# Binder Chemistry at a Leucine- and Proline-Rich Surface of an SGNH Hydrolase-Type Esterase

## The chemical problem

The target was an SGNH hydrolase-type esterase domain-containing protein from Acidobacteriota, a member of a family named for four conserved residues: serine, glycine, asparagine and histidine. The surface addressed here is largely nonpolar. Leucines, prolines and a phenylalanine, many of them on loops, offer shape and greasy area but few side chains that can form hydrogen bonds. Polar opportunities are confined mainly to exposed backbone groups and an isolated aspartate. A binder must therefore cover the nonpolar area while remaining a soluble, well-folded small protein, and must find polar partners where the surface allows.

All structures and all outcomes described below were computed, the outcomes being judged from the predicted binding interface; nothing was measured in the laboratory.

Target sequence: MGMRGTRRACSAHDSSRGGGACAAALTASLALLAACSSGGGSSTTPTSPSPPAQNAPVVYTAIGASDAAGVGASVPCLPLATSCRESTAYVGLIQRRLAETRTVALLNLALPGGVLGPDIEAIGDELGRNIPGNFLTQLAPFVPPTTTLVTIFAGGNDTNTLALAVAAGRGGADPSSFVAQQVQGFARDYGRLIDSIRARAPGAFIVVANLPNFGALPYLEGRPVAERRIVQDIAVRLTREAINPLSSRVPVVDLMCEPRSYQPGTYSPDGFHPSDQGYALVAETFLQAITSGTAPAPPSSCAAMTLVG

Starting binder, 63 residues: TKEEFREKMREVLKKDKDLTDEEIEEIIDEFMRLMKKHGIDTELPLVGIFSPKMVLELIKFWR

In silico complex, binder last:
Amino acid sequence: MGMRGTRRACSAHDSSRGGGACAAALTASLALLAACSSGGGSSTTPTSPSPPAQNAPVVYTAIGASDAAGVGASVPCLPLATSCRESTAYVGLIQRRLAETRTVALLNLALPGGVLGPDIEAIGDELGRNIPGNFLTQLAPFVPPTTTLVTIFAGGNDTNTLALAVAAGRGGADPSSFVAQQVQGFARDYGRLIDSIRARAPGAFIVVANLPNFGALPYLEGRPVAERRIVQDIAVRLTREAINPLSSRVPVVDLMCEPRSYQPGTYSPDGFHPSDQGYALVAETFLQAITSGTAPAPPSSCAAMTLVG
Amino acid sequence: TKEEFREKMREVLKKDKDLTDEEIEEIIDEFMRLMKKHGIDTELPLVGIFSPKMVLELIKFWR
């Protein structure tokens, strides 16, 4: 007897086959609600590997930008580092926590200033931001095939780049349409990033973080409200329309609607990168998903999404 | 090896047409010095993903 997975509007066992042979075993309320594609095969292979067992060795690859490198932390976790056990940044905190019960090999694919994909990279370069690269084309191909855990934290530089582009007049008479197009492209590139990682490391448990509302963060204190609202709109749309929908494929951990994302002590003096306290929050949030193997879908809306009005 | 790593780094940095051969060697020297300073393995197979902009950003961050 196969296990009953979840109760879903569709799923893993939901249709009777001709002949009804399955009914002889048990009549669970499977049926149906699954409504998944019938060829849907198992969603347990490329889209949902299990997290590493509590005592099993972990091969941890982190993907991210300056946050993955620990900018703002007392002790960073440098790009390309293979151990960050003394770090106060989230990659190092995750490594240290998991290492309490098992070996943890780390590769920190952190690229400070990096963005998710090539389209926003090109926009940033046109605006003079000197973007050093993107995760999809330059980091994903180098995820070790033996990787069993991946954390992804992406979107901060993307948000700031798109906000600058809008402020510089990109989109002309229709900046809202420009933003919508970039959010859609970011969503497609994030899906491609996950696909690329899975193709390279088919056993990897992948967990991603959404974004805090960057428009409400201290680095923008004193800026005009209209400018802060542009940043808010982009961060909220990237979260709601691009990152949170990934919860159908990978655990998505929620920073947007987490109230501690908006406490004064969460950010370092630059007002954008986390402090040690903020990195502990990020690490805790990832670790809850890593240890349980799942995360609740992030809320579709919350008060944090309108902090700038 | 160190020499194989240097040769691959030269291939990467020559993509920037504004760098002289002398500047390229200085950048490689600094990159390798910083990798050693921070205990980053020079035999990483990652050299092939670098671009001149990534190399310079890594140097900047590692300083």

In the starting model, the binder's Trp62 covered the target's Leu78 and Leu80 and hydrogen-bonded to the backbone of Pro79. Phe61 lay nearby, against a group of target residues that included Val71 and Pro112. On the other side, the binder's Leu46 and Ile49 met the target's Phe142. Between these regions, the binder's Lys53 formed a salt bridge with the target's Asp125 and a hydrogen bond to the backbone of Ile131, while Met54 rested on the target's Leu111. This was the first working design.

## Around Leu80 and Pro79

The first trial made the substitution T42I in a binder loop. Thr42 had no steady contact with the target. Once the T42I variant was adopted, the binder was predicted to bind the target more tightly, and the substitution was carried forward. Ile42 now rested against the target's Leu80, and the likely reason is that a larger, wholly nonpolar side chain suited this leucine better than threonine did.

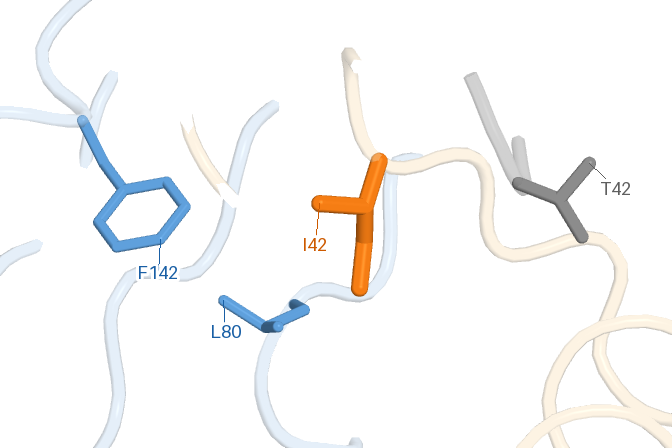
Close-up of T42I beside the target's Leu80 and Phe142, with the old side chain in gray, the new one in orange and the target's residues in blue. Each close-up shows one of several predicted models, with close polar atoms joined by dashes; the text follows the consensus of the predictions, so the two can differ.

The next trial was L58D, on the binder's last helix, where Leu58 had covered the target's Pro79. The L58D mutation was predicted to compromise affinity for the target severely, and the working design stayed as it was. The model settled on no trustworthy placement for the variant, so no contacts can be assigned to Asp58. A negative charge was probably a poor replacement for a nonpolar side chain beside proline.

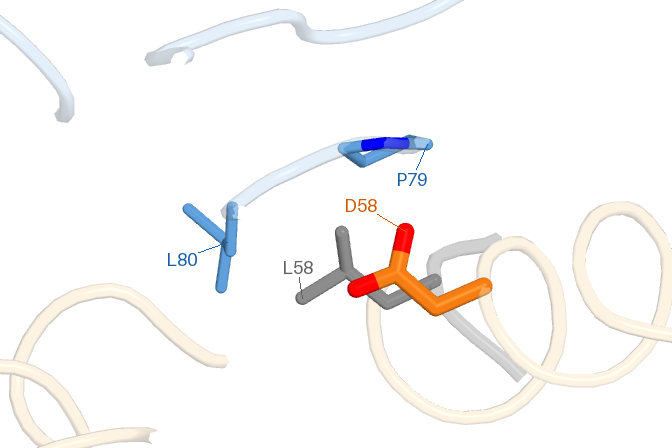
Close-up of L58D, shown with the target's Pro79 and Leu80.

## The Leu78 edge

Attention then moved to the end of the binder's second helix. H38V + G39N replaced His38, which touched the target's Leu78, and Gly39, which had no steady contact. Under the paired variant, interaction with the target was predicted to be strongly disfavoured, and neither substitution was kept. Val38 still met Leu78 and Asn39 touched nothing steadily, while the binder's Glu57 lost its contact with the target's Pro132. The contacts do not show which substitution was responsible.

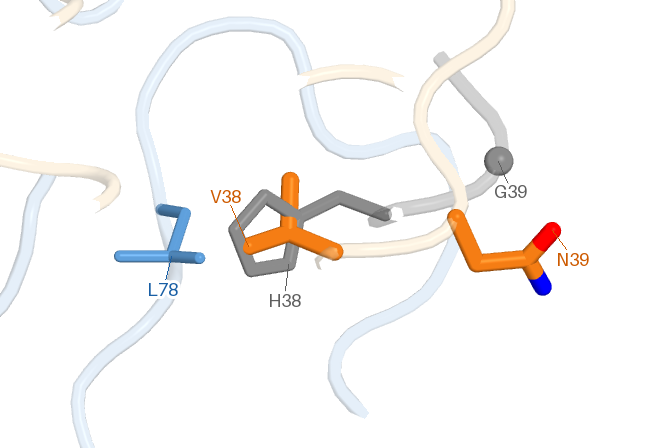
Close-up of H38V + G39N, shown with the target's Leu78.

H38F tested an aromatic, nonpolar side chain at the same position, again in place of the histidine that touched Leu78. With the H38F variant in place, the binder was predicted to bind the target much more loosely, and His38 was retained. Phe38 kept the contact with Leu78, but the binder's Trp62 no longer rested on the target's Leu80. The loss of that neighbouring contact may have contributed.

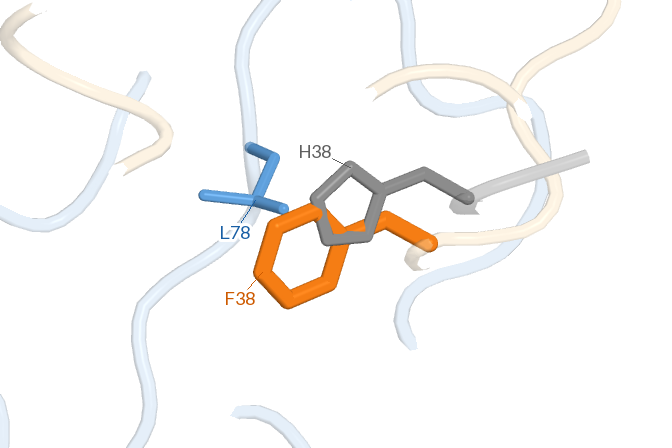
Close-up of H38F, shown with the target's Leu78.

H38I placed a branched aliphatic side chain there instead. The H38I mutation was predicted to compromise affinity for the target by a large margin, and the working design was again unchanged. Ile38 also held on to Leu78, and the binder's Phe61 gained a contact with that leucine. Against this, Ile40 and Trp62 both came away from the target's Leu80, and Trp62 lost its hydrogen bond to the backbone of Pro79. Greasy contact at position 38 thus seems to have been no compensation for weaker contacts nearby.

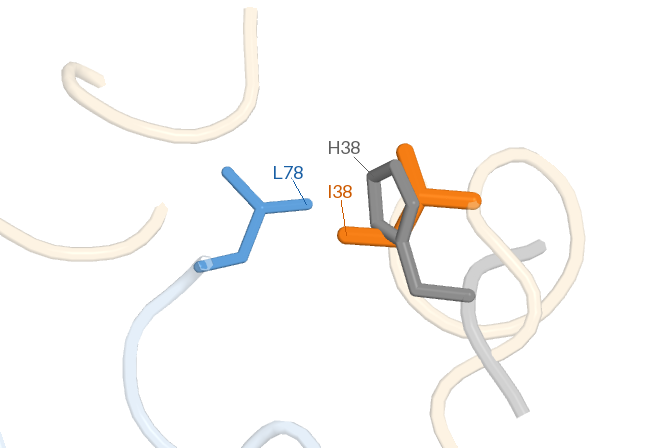
Close-up of H38I, shown with the target's Leu78.

## Between Leu80 and Phe142

I40W + L46Y altered two contact residues together: Ile40, which rested on the target's Leu80, and Leu46, which rested on Phe142. Under this double variant, interaction with the target was predicted to be strongly disfavoured, and both original residues were kept. The binder shifted on the surface. Trp40 touched Leu78 and Pro79 and hydrogen-bonded to the backbone of Pro79, while Tyr46 moved to Leu80 and Leu107. Trp62 lost both its own hydrogen bond to Pro79 and its contact with Leu80. One explanation is that the larger aromatic side chains could not be accommodated in the original arrangement, though the trial does not separate their effects.

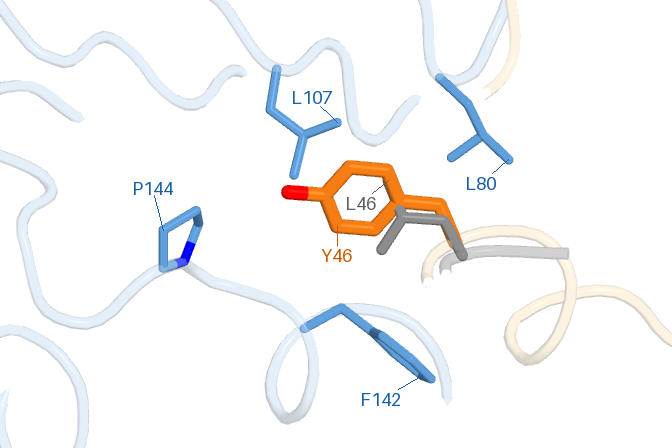
Close-up of L46Y, with the old binder laid onto the new pose, shown with the target's Leu80, Leu107, Phe142 and Pro144.

S51N + W62I followed. Ser51 made only slight contact with the target's Pro132 and Gln138, whereas Trp62 covered Leu78 and Leu80 and hydrogen-bonded to the backbone of Pro79. Once the S51N + W62I variant was adopted, the binder was predicted to bind the target far more loosely, and the working design was retained. Asn51 behaved much as Ser51 had. Ile62 kept Leu78 alone, and although the binder's Glu57 gained a hydrogen bond to the target's Asn130, Ile40 lost Leu80. Isoleucine is smaller than tryptophan and cannot hydrogen-bond through its side chain, which may account for part of the loss.

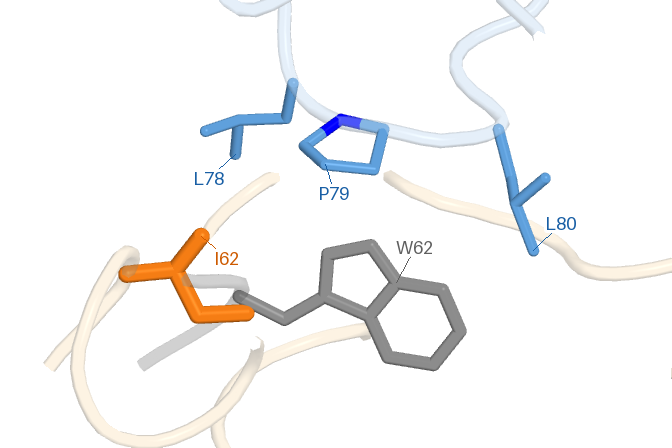
Close-up of W62I, shown with the target's Leu78, Pro79 and Leu80.

I49M exchanged one nonpolar side chain for another on the binder's third helix, where Ile49 had touched the target's Gln138 and Phe142. The I49M mutation was predicted to boost affinity for the target, and it joined T42I in the working design. Met49 kept Phe142, gave up Gln138 and reached Leu80 and Leu109, while Phe61 gained Leu78. The longer, unbranched methionine side chain probably allowed this broader nonpolar contact.

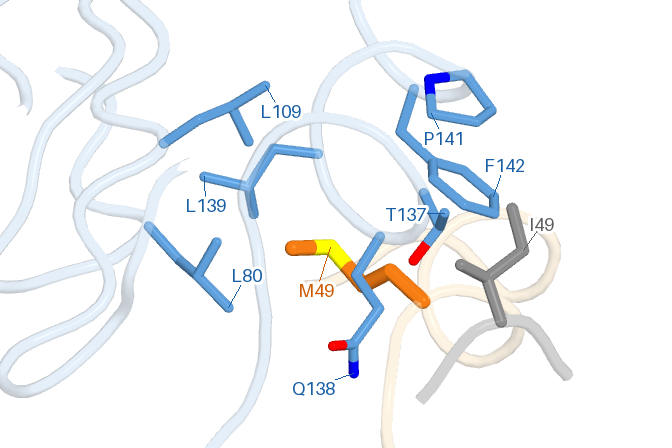
Close-up of I49M, shown with the target's Leu80, Leu109, Thr137, Gln138, Leu139, Pro141 and Phe142.

## Pro79 and the aromatic contacts

L58Q returned to the leucine that covered Pro79, this time introducing a polar but uncharged side chain. Under the L58Q variant, interaction with the target was predicted to be strongly disfavoured, and Leu58 was kept. Gln58 still touched Pro79. The binder's Leu46 gained Leu107 and Lys53 gained Pro132, but Trp62 lost Leu80 and its hydrogen bond to the backbone of Pro79. Polarity at position 58 was probably ill suited to these nonpolar surroundings.

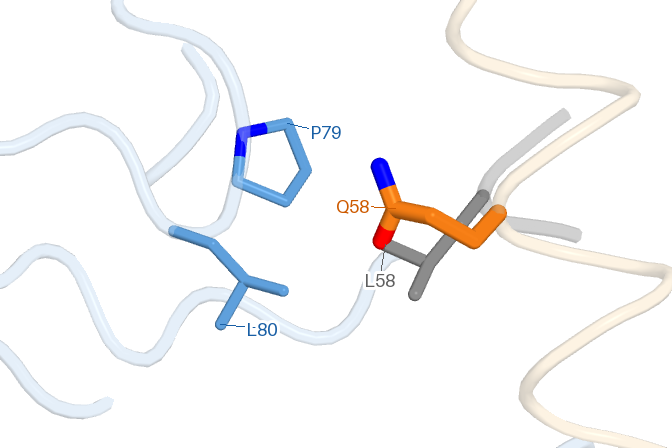
Close-up of L58Q, shown with the target's Pro79 and Leu80.

H38R + F50I combined the position facing Leu78 with Phe50, a loop residue that rested on the target's Leu80. With both substitutions in place, the binder was predicted to bind the target much more loosely, and neither was carried forward. Arg38 kept Leu78, but Ile50 turned from Leu80 to Phe142, and Met49 lost Leu80 and Leu109 while gaining Pro141. The smaller, non-aromatic side chain at position 50 may have covered Leu80 less well, but the share due to Arg38 remains unknown.

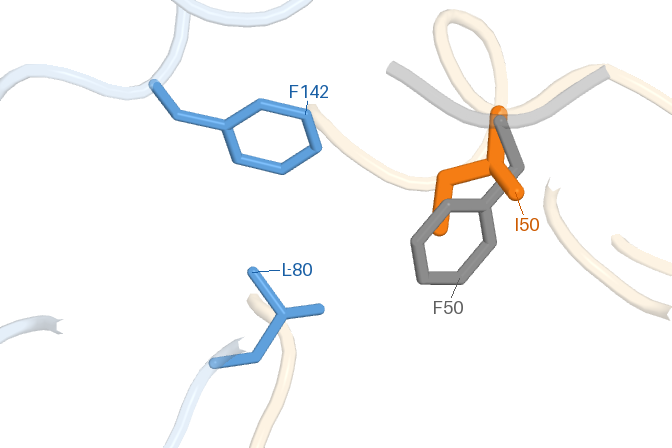
Close-up of F50I, shown with the target's Leu80 and Phe142.

F50M + W62I changed two aromatic residues, both of which touched the target's Leu80; Trp62 also met Leu78 and the backbone of Pro79. The F50M + W62I mutation was predicted to compromise affinity for the target severely, and both aromatics were retained. Met50 made no steady contact and Ile62 kept only Leu78. Met49 also lost Leu80 and Leu109. The loss of aromatic area over Leu80 is a plausible cause, although the two substitutions cannot be judged separately.

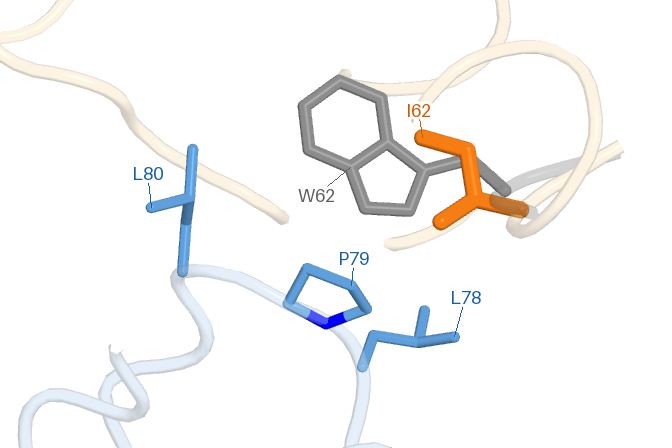
Close-up of W62I, shown with the target's Leu78, Pro79 and Leu80.

## The Leu78 edge and the third helix

H38E placed a negatively charged side chain where His38 touched Leu78. Under the H38E variant, interaction with the target was predicted to be essentially unaffected, and the working design kept its histidine. Glu38 maintained the contact with Leu78. A polar side chain may be acceptable here because its charged end can remain in water.

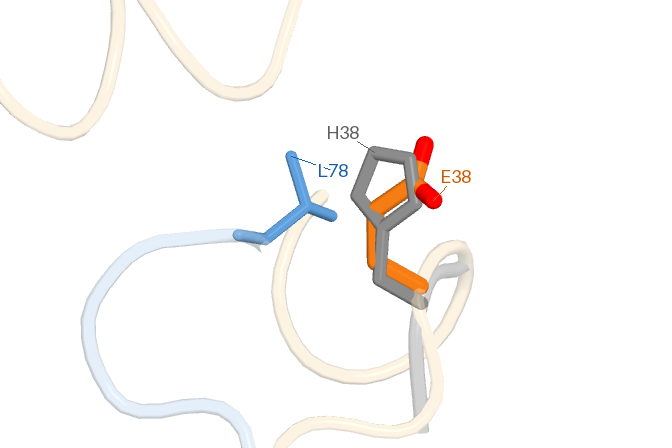
Close-up of H38E, shown with the target's Leu78.

M49N replaced the methionine that touched the target's Leu80, Leu109 and Phe142. Once the M49N variant was adopted, the binder was predicted to bind the target more loosely, and Met49 was retained. The binder shifted, and all three of those contacts disappeared. Asn49 instead touched Pro141 and hydrogen-bonded to Gln138 through its own backbone. The short, polar side chain was probably a poor substitute for methionine among nonpolar residues.

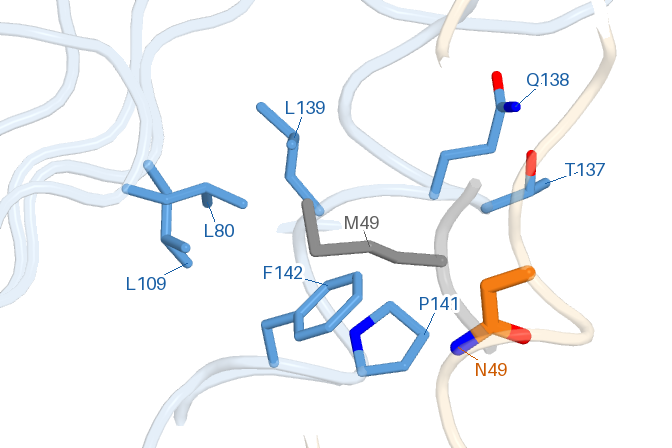
Close-up of M49N, shown with the target's Leu80, Leu109, Thr137, Gln138, Leu139, Pro141 and Phe142.

G48V added a side chain beside Met49, at a glycine that only grazed the target's Phe142. The G48V mutation was predicted to compromise affinity for the target by a large margin, and Gly48 was kept. Val48 made no steady contact. Met49 lost Leu80 and Leu109, and Phe50 moved from the former to a contact with Phe142. The added bulk may have disturbed its neighbours.

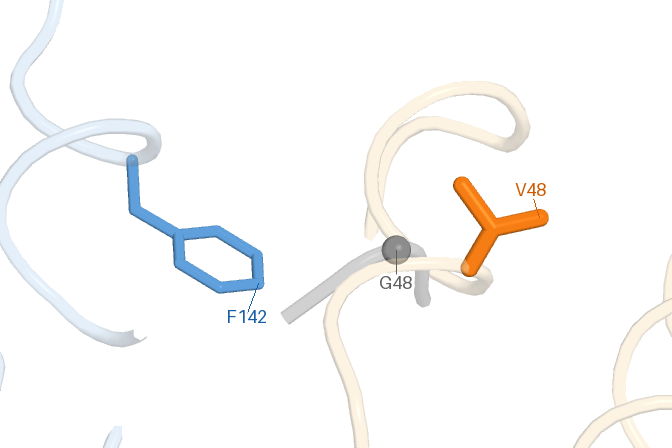
Close-up of G48V, shown with the target's Phe142.

## The first loop and the Pro132 side

I40M altered the loop residue that, in the current working design, rested on the target's Leu78 and Leu80. Under the I40M variant, interaction with the target was predicted to be about as favourable as before, and Ile40 was retained. The binder shifted, leaving Met40 with slight contacts to Leu78 and Pro79. The contacts alone do not explain why this cost so little.

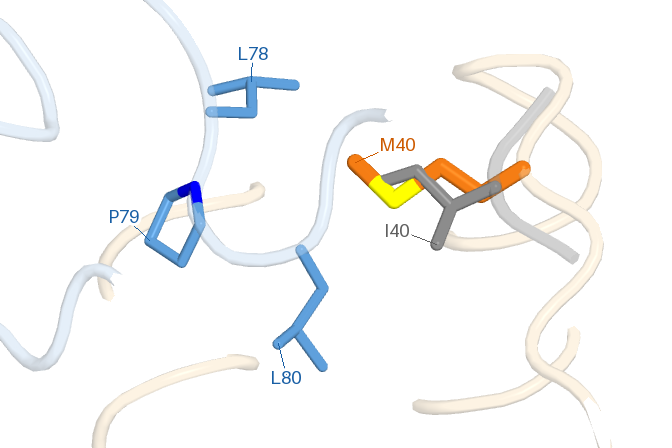
Close-up of I40M, shown with the target's Leu78, Pro79 and Leu80.

P45K + E57Q joined a residue that only grazed the target's Phe142 to one that rested on Pro132. With both substitutions in place, the binder was predicted to bind the target more tightly, and both were carried forward. Lys45 still only grazed Phe142. Gln57 kept Pro132 and its side chain gained a hydrogen bond to the backbone of Pro112, while Phe61 lost Ala69 and Leu78. The new hydrogen bond may have helped, but the trial does not apportion the gain between the two positions.

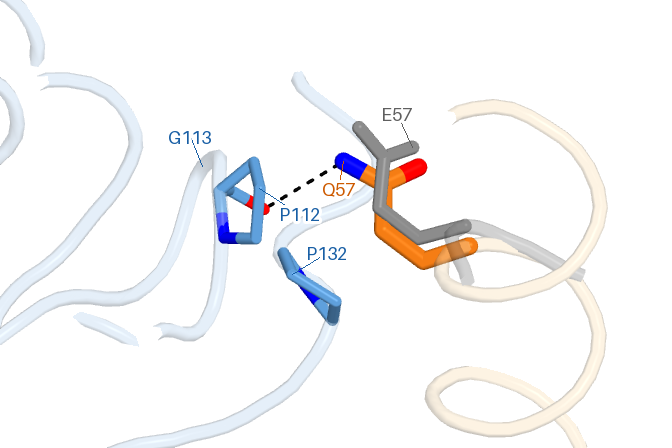
Close-up of E57Q, shown with the target's Pro112, Gly113 and Pro132.

## The final binder

The last working design was the best overall. It carried T42I, I49M, P45K and E57Q, and was predicted to bind far better than the starting binder, with a confidently modelled interface.

Final binder: TKEEFREKMREVLKKDKDLTDEEIEEIIDEFMRLMKKHGIDIELKLVGMFSPKMVLQLIKFWR

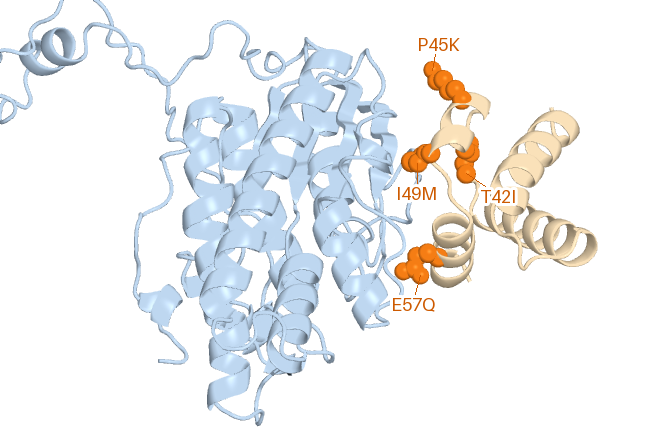
The whole final complex, with the target in pale blue, the binder in pale orange and the side chains that differ from the start as orange spheres.

## What this target wants from a binder

The predictions favoured nonpolar side chains in the middle of this interface, fitted to particular neighbours. At position 58, against the target's Pro79, leucine was preferred to both aspartate and glutamine. At position 49, methionine was preferred to isoleucine and to asparagine, and it bridged Leu80, Leu109 and Phe142. Isoleucine at position 42 added useful cover over Leu80, while position 40 accepted isoleucine or methionine about equally.

The aromatic residues Phe50 and Trp62 also appear worth keeping. Every variant that replaced either was predicted to be far worse, but each carried a second substitution, so the evidence is suggestive rather than clean. Trp62 was notable for combining nonpolar contact with a hydrogen bond to the backbone of Pro79.

More greasy surface was not always favoured. At position 38, beside Leu78, histidine and glutamate were predicted to perform alike, whereas phenylalanine and isoleucine were far worse; valine and arginine were tested only in pairs. Added bulk at Gly48 was likewise best avoided.

Polar groups seemed most promising where they had a definite partner. Lys53 kept its salt bridge with Asp125 and its hydrogen bond to the backbone of Ile131 in the final model, although it was never varied. Glutamine at position 57, reaching the backbone of Pro112, was favoured together with lysine at position 45; which of the two mattered more remains open.